Designing a minibinder against a bacterial ATPase F subunit

The target is the bacterial vacuolar H+-transporting two-sector ATPase F subunit.

Target sequence: MKVLVIGHPEAVLGFSLTGVRGQAASTAEEVNQALDDALASKETGIILVTQDVAGLIQPRMDDLKLHSTIPLVVEIPSPAGVSADQPSLGEIVLRAIGIKL

Starting binder sequence: MNSKFEEYIEALIDLAEEFKDVLKEGDKEKMQEIIDEFADVVEEILNSDDDEKQFIVIKMIIKDFFKFPFEKINS

Every structure and outcome here is computed, so statements about binding are predictions rather than measurements.

1. The first step swaps Pro69Ala and Phe70Pro into the binder's third helix, and predicted affinity is much lower. Originally, Pro69 rests against the target's Gly14 and Phe15, while Phe70 lies among its Ala11, Phe15, Pro77, Ser78, Pro79 and Val82. The variant cannot be placed on the target with confidence. Losing an aromatic ring and moving a backbone-restricting proline could each be responsible. The starting design stays.

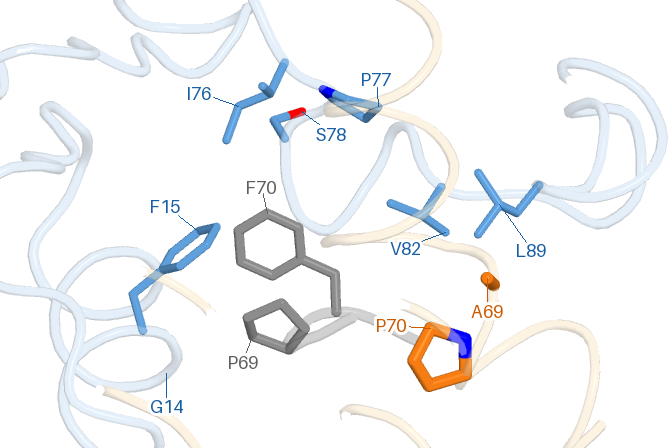
Pro69Ala and Phe70Pro near the target's Gly14, Phe15 and Pro77, with old side chains in gray, new ones in orange and target residues in blue. Dashes in these pictures mark polar contacts in a single prediction; the discussion ignores those that don't recur across predictions.

2. With Leu46Met, in the binder's second helix, predicted affinity is higher. Leucine touches the target's Leu72, on a strand. Methionine keeps that contact and also reaches Thr69 and Ile70 in the adjoining loop, although the binder's Ile35 slips away from target Thr18. A longer, unbranched hydrophobic side chain probably follows this surface more closely. The swap is kept, making this the best design so far.

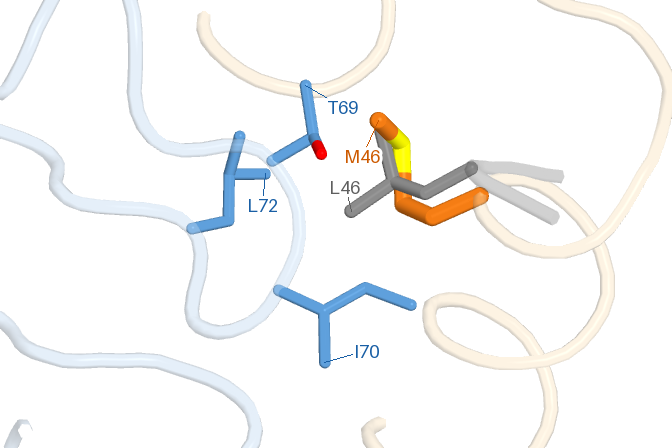
Leu46Met beside the target's Thr69, Ile70 and Leu72.

3. Met31Ser and Gln32Glu, neighbors in the second helix, leave predicted affinity about the same. Serine only grazes the target's Thr18, which methionine lay against, while glutamate meets Gly19 as glutamine did. The binder shifts, bringing its Leu23 onto target Thr18 and its Phe38 onto Ile46, but losing contacts with Pro77 and Phe15. Gains and losses may cancel, and neither swap is kept.

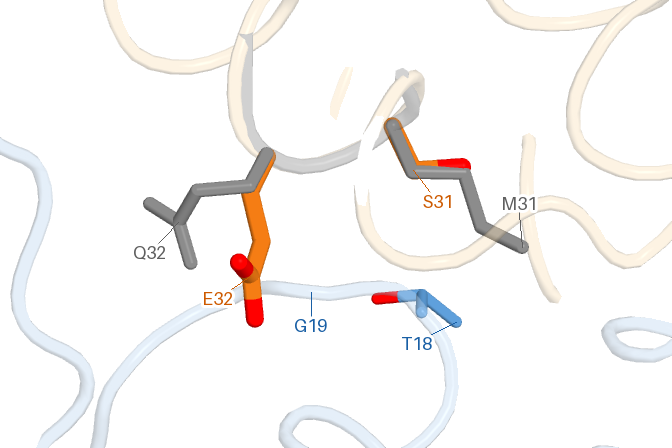
Met31Ser and Gln32Glu near the target's Thr18 and Gly19.

4. Predicted affinity is lower after Asp40Ser. The aspartate, in the binder's second helix, lies against the target's Lys2 and forms a salt bridge with it. Serine is shorter and uncharged, and holds no lasting contact with the target. The missing charge pair is the likely cost, and Asp40 stays.

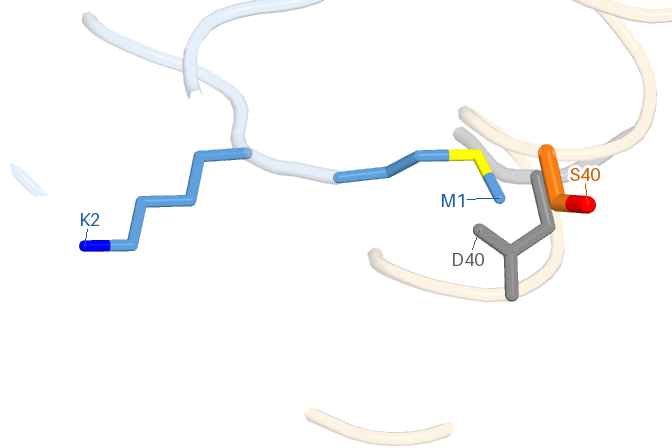
Asp40Ser next to the target's Met1 and Lys2.

5. This step combines Asp40Ser with Phe55Lys, in the third helix, and predicted affinity is lower. The salt bridge to target Lys2 again disappears, with serine just brushing Met1. Lysine trades phenylalanine's largely nonpolar contacts with the target's Leu66, Thr69 and Leu72 for a hydrogen bond to the Leu66 backbone. Since Asp40Ser is unfavorable alone, we can say only that lysine does not rescue it. Both swaps are dropped.

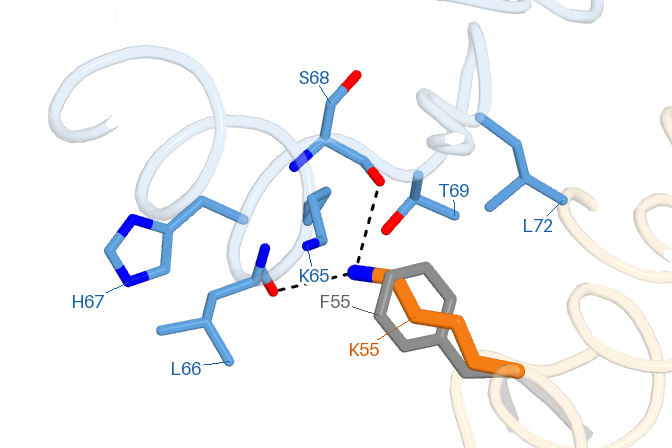
Phe55Lys beside the target's Leu66, Thr69 and Leu72.

6. Asn74Phe, near the end of the third helix, gives lower predicted affinity. In the best design so far, the asparagine has no stable partner on the target. Phenylalanine reaches the target's Glu10 and Pro79, but the binder moves, and its Phe68 leaves Phe15 and Thr18 while its Lys67 leaves Pro77. The new ring apparently displaces more useful contacts than it supplies, so the swap is discarded.

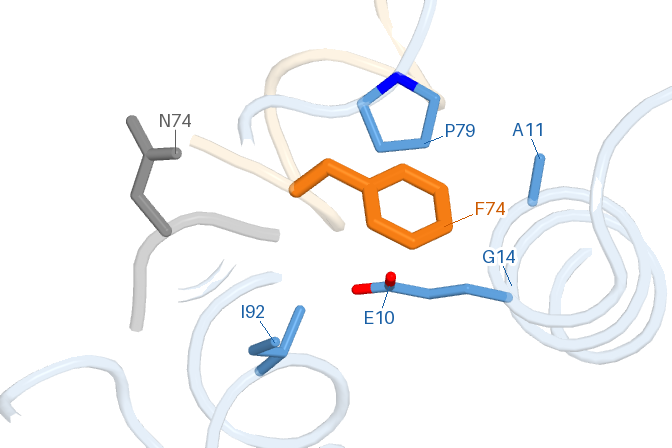
Asn74Phe near the target's Glu10, Ala11 and Pro79.

7. Phe19Tyr in the first helix and Glu43Ser in the second come together, and predicted affinity is higher. Phe19 hardly reaches the target's Thr18, whereas tyrosine, with its added hydroxyl, hydrogen bonds to both that residue's side chain and its backbone. Position 43 stays marginal, skimming target Lys2 before and Met1, Gly45 and Ile70 afterward. The binder's Leu23 gains contact with Thr18, and its Lys28 and Met31 with Gly19, although the Asp40 salt bridge is among the losses. The hydrogen bonds are an appealing explanation, but neither swap is tested alone. Both join Met46 in the best design so far.

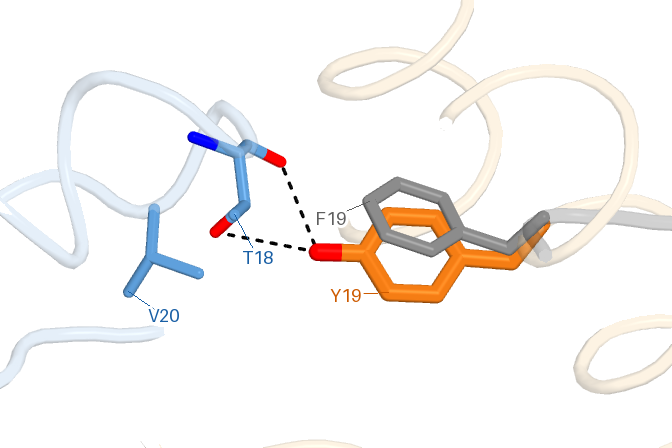
Phe19Tyr beside the target's Thr18 and Val20.

8. Predicted affinity is far lower with Asp64Thr and Phe68Ala, both in the third helix. Beforehand, Asp64 touches the target's Leu89, and Phe68 sits among its Ala11, Gly14, Phe15 and Pro79. Afterward, the model finds no reliable placement for the binder. Alanine cannot fill the space of a ring, and β-branched threonine is uncharged and a poor helix former, so either swap could do harm. Neither is retained.

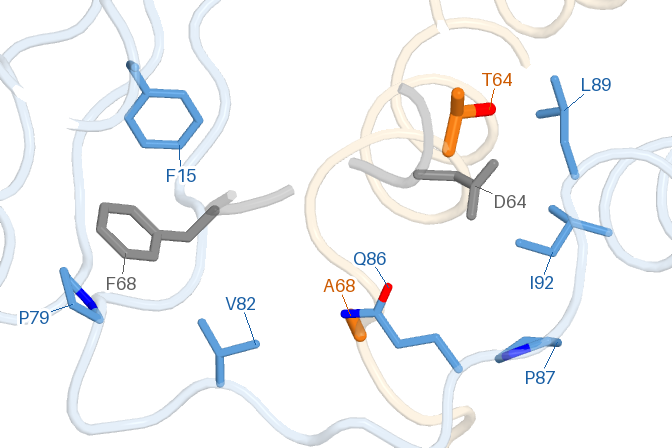
Asp64Thr and Phe68Ala near the target's Phe15, Pro79 and Leu89.

9. Ala16Phe, in the first helix, leaves predicted affinity essentially unchanged. Alanine is almost out of reach of the target's Leu89, and phenylalanine settles against it. The pairing is chemically sensible, but this extra hydrophobic contact seems to add little. Ala16 remains.

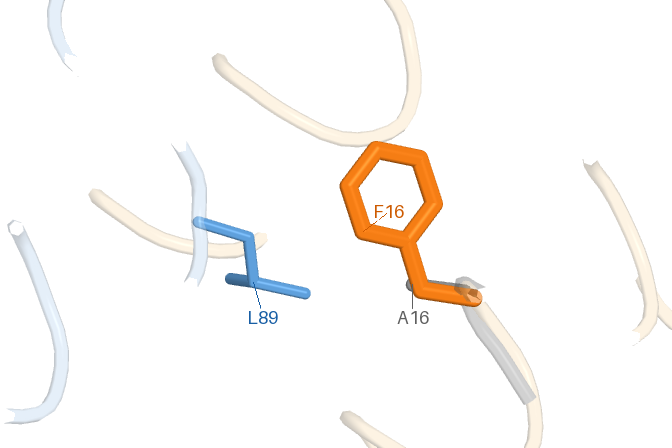
Ala16Phe beside the target's Leu89.

10. Met31Ser now appears alone, and predicted affinity holds about level. Methionine leans on the target's Thr18 and Gly19, which serine only skims. Contacts with target Leu17, Leu89 and Val93 also fade elsewhere. In agreement with step 3, a long side chain seems dispensable at position 31. With nothing gained, the swap is set aside.

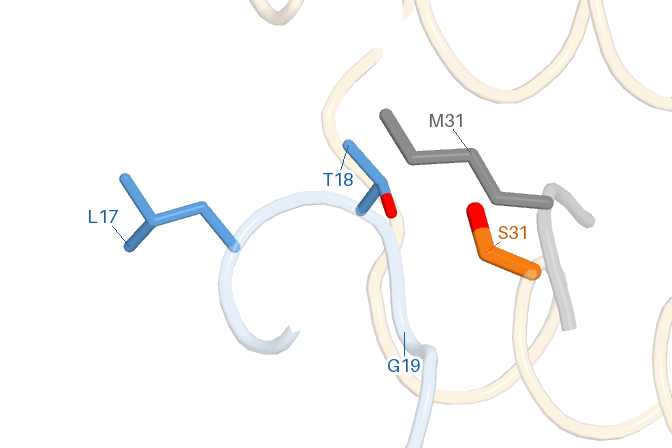
Met31Ser near the target's Leu17, Thr18 and Gly19.

11. Phe38Leu in the second helix and Phe68Leu in the third yield much lower predicted affinity. Phe38 meets the target's Ile46, and Phe68 meets its Ala11, Gly14, Phe15 and Pro79. Neither leucine maintains a target contact, and the binder shifts, losing its hold on Gly19, Leu89 and Val93 too. Hydrophobicity alone appears insufficient: the size or flat shape of a ring may matter at one or both positions. Both phenylalanines stay.

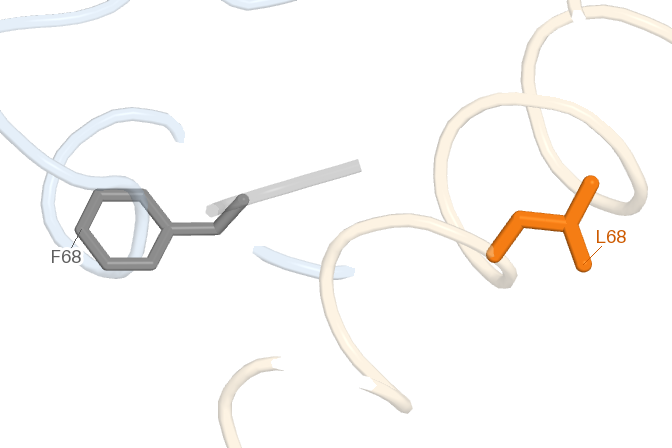
Close-up of Phe68Leu in the binder.

12. For Asp64Asn alone, predicted affinity is far lower. The aspartate touches the target's Leu89, but with asparagine no dependable binding arrangement emerges. The two side chains are nearly the same size, which points to the carboxylate as the important feature. In the starting design, Asp64 hydrogen bonds to the Leu89 backbone, though its simple contact in the best design so far does not explain such a large effect. Asp64 is retained.

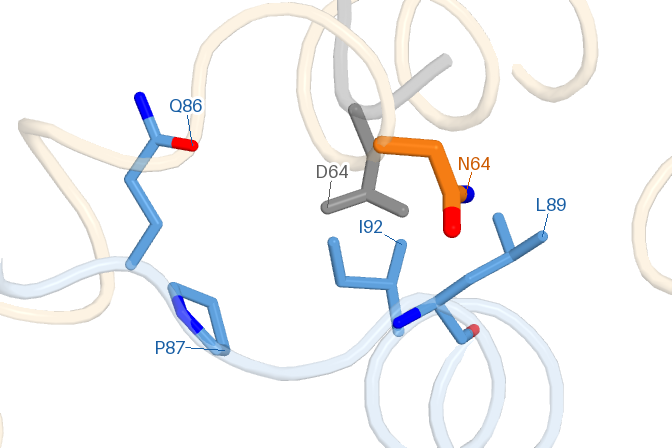
Asp64Asn near the target's Gln86, Pro87, Leu89 and Ile92.

13. The next pair is Met31Phe in the second helix and Gln54Met in the third, and predicted affinity is lower. Position 31 moves from the target's Thr18 and Gly19 to Leu17 and Thr18, while position 54 makes no regular target contact in either form. The binder shifts, and its Ile9 and Ile13 lose contacts in the region of target Leu89 and Val93. The rigid ring may force this movement, but an indirect effect of Met54 cannot be excluded. The pair is dropped.

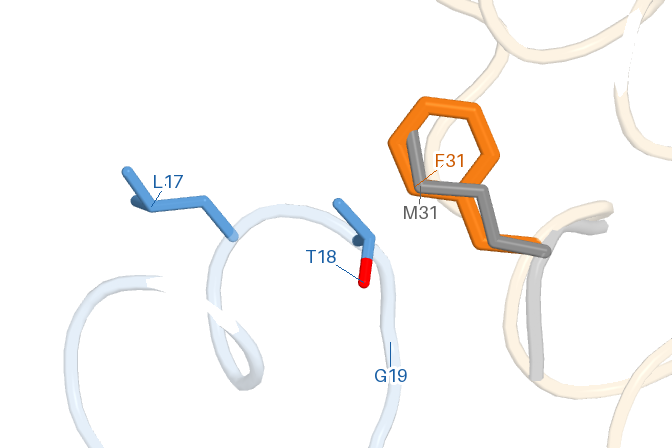
Met31Phe beside the target's Leu17, Thr18 and Gly19.

14. Asp40Asn makes predicted affinity much lower. By this stage, Asp40 hydrogen bonds to the backbone of the target's Met1. Asparagine keeps no such contact, and the binder moves, pulling its Lys28 away from target Ser16 and Gly19 and its Ile13 away from Leu89. Since both serine and asparagine fall short, a negative charge probably suits the start of the target chain, whether its partner is Lys2 or Met1. The aspartate stays.

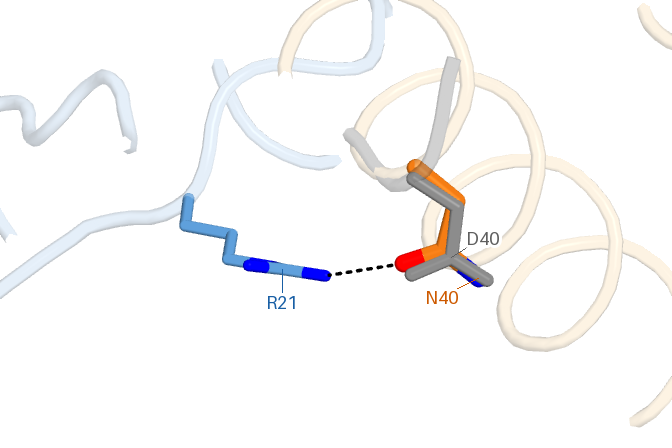
Asp40Asn with the target's Arg21.

15. With Asp64Ile, predicted affinity is again far lower. A hydrophobic side chain might seem a natural partner for the target's Leu89, which the aspartate touches, yet the model cannot settle on a position for this binder. Threonine, asparagine and isoleucine all remove the carboxylate, and the last two do so without any accompanying swap. That suggests a specific need for the acidic group, and the swap is rejected.

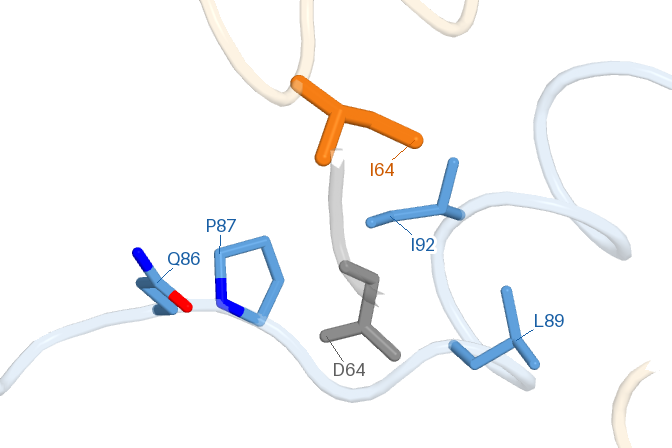
Asp64Ile near the target's Pro87, Leu89 and Ile92.

16. Lys53Glu reverses a charge in the third helix, and predicted affinity is about the same. The binder's lysine lies against target Lys100, while glutamate makes only glancing contact with Ile99 and Lys100. The binder's Ile61 also leaves target Val93. Opposite charges are now near each other, but no salt bridge forms, perhaps because the target's tail is mobile. Lys53 remains.

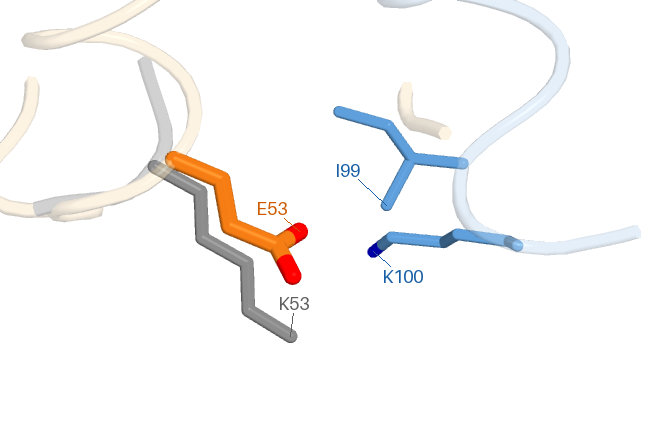
Lys53Glu near the target's Ile99 and Lys100.

17. Met1Ser changes the loop at the binder's own N-terminus, and predicted affinity is higher. Neither methionine nor serine has a persistent contact with the target. Elsewhere, the binder's Ile9 and Ile13 leave target Val93, and its Lys72 leaves Leu17. The contacts do not explain the gain. The swap is kept.

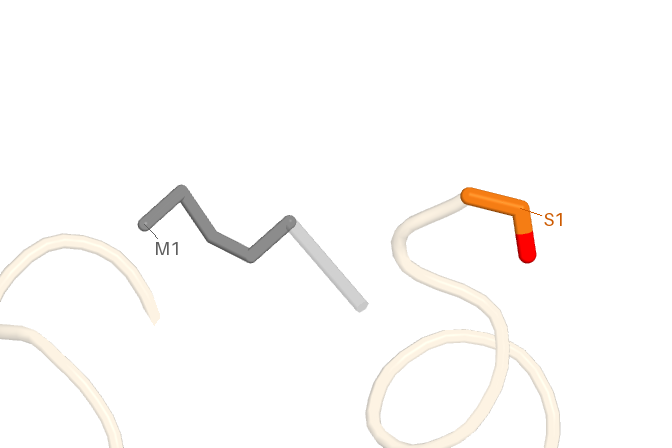
Close-up of Met1Ser in the binder.

The best design overall carries Met1Ser, Phe19Tyr, Glu43Ser and Leu46Met. Its predicted affinity is much higher than that of the starting design, and its interface is modelled with confidence.

Final binder sequence: SNSKFEEYIEALIDLAEEYKDVLKEGDKEKMQEIIDEFADVVSEIMNSDDDEKQFIVIKMIIKDFFKFPFEKINS

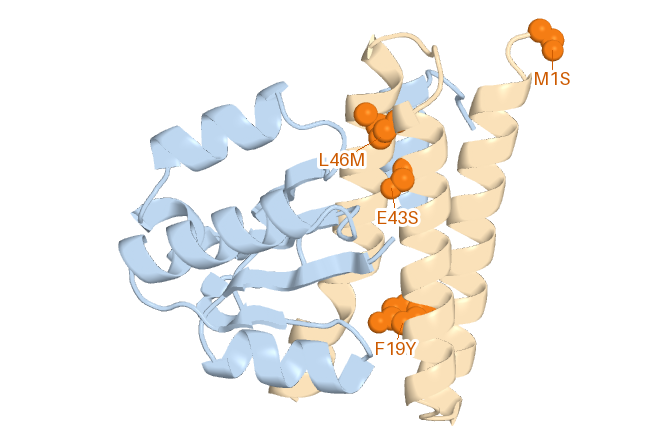
The final complex, with the target in pale blue, the binder in pale orange and side chains that differ from the start as orange spheres.

What does this target want from a binder? The predictions favor hydrophobic coverage of its strands and the loops beside them. In the final model, the binder's Phe38, Val42 and Ile62 meet target Ile46, its Phe66 meets Val3, Val20 and Leu48, and its Phe55 meets Leu72. At position 46, a flexible methionine that spans target Thr69, Ile70 and Leu72 is preferred to leucine. The binder's Pro69 and Phe70 cover Phe15, Thr18 and Pro79.

Polar groups are favored at particular spots around this surface. The binder's Tyr19, introduced together with Ser43, hydrogen bonds to target Thr18, and its Asp40 to the Met1 backbone. Its Lys28 and Lys59 bond to the backbones of Ser16 and Lys65, and its Asp36 pairs with Arg21, though these three positions are untested. Asp64 is also worth keeping, despite having no steady target contact in the final model.

The predictions argue against neutral replacements for Asp40 or Asp64, even the look-alike asparagine, and against phenylalanine at position 74. They also disfavor shrinking Phe38 and Phe68 or replacing Pro69 and Phe70, though that evidence comes only from paired swaps. Phenylalanine at 16, serine at 31 and glutamate at 53 are tolerated without predicted gain.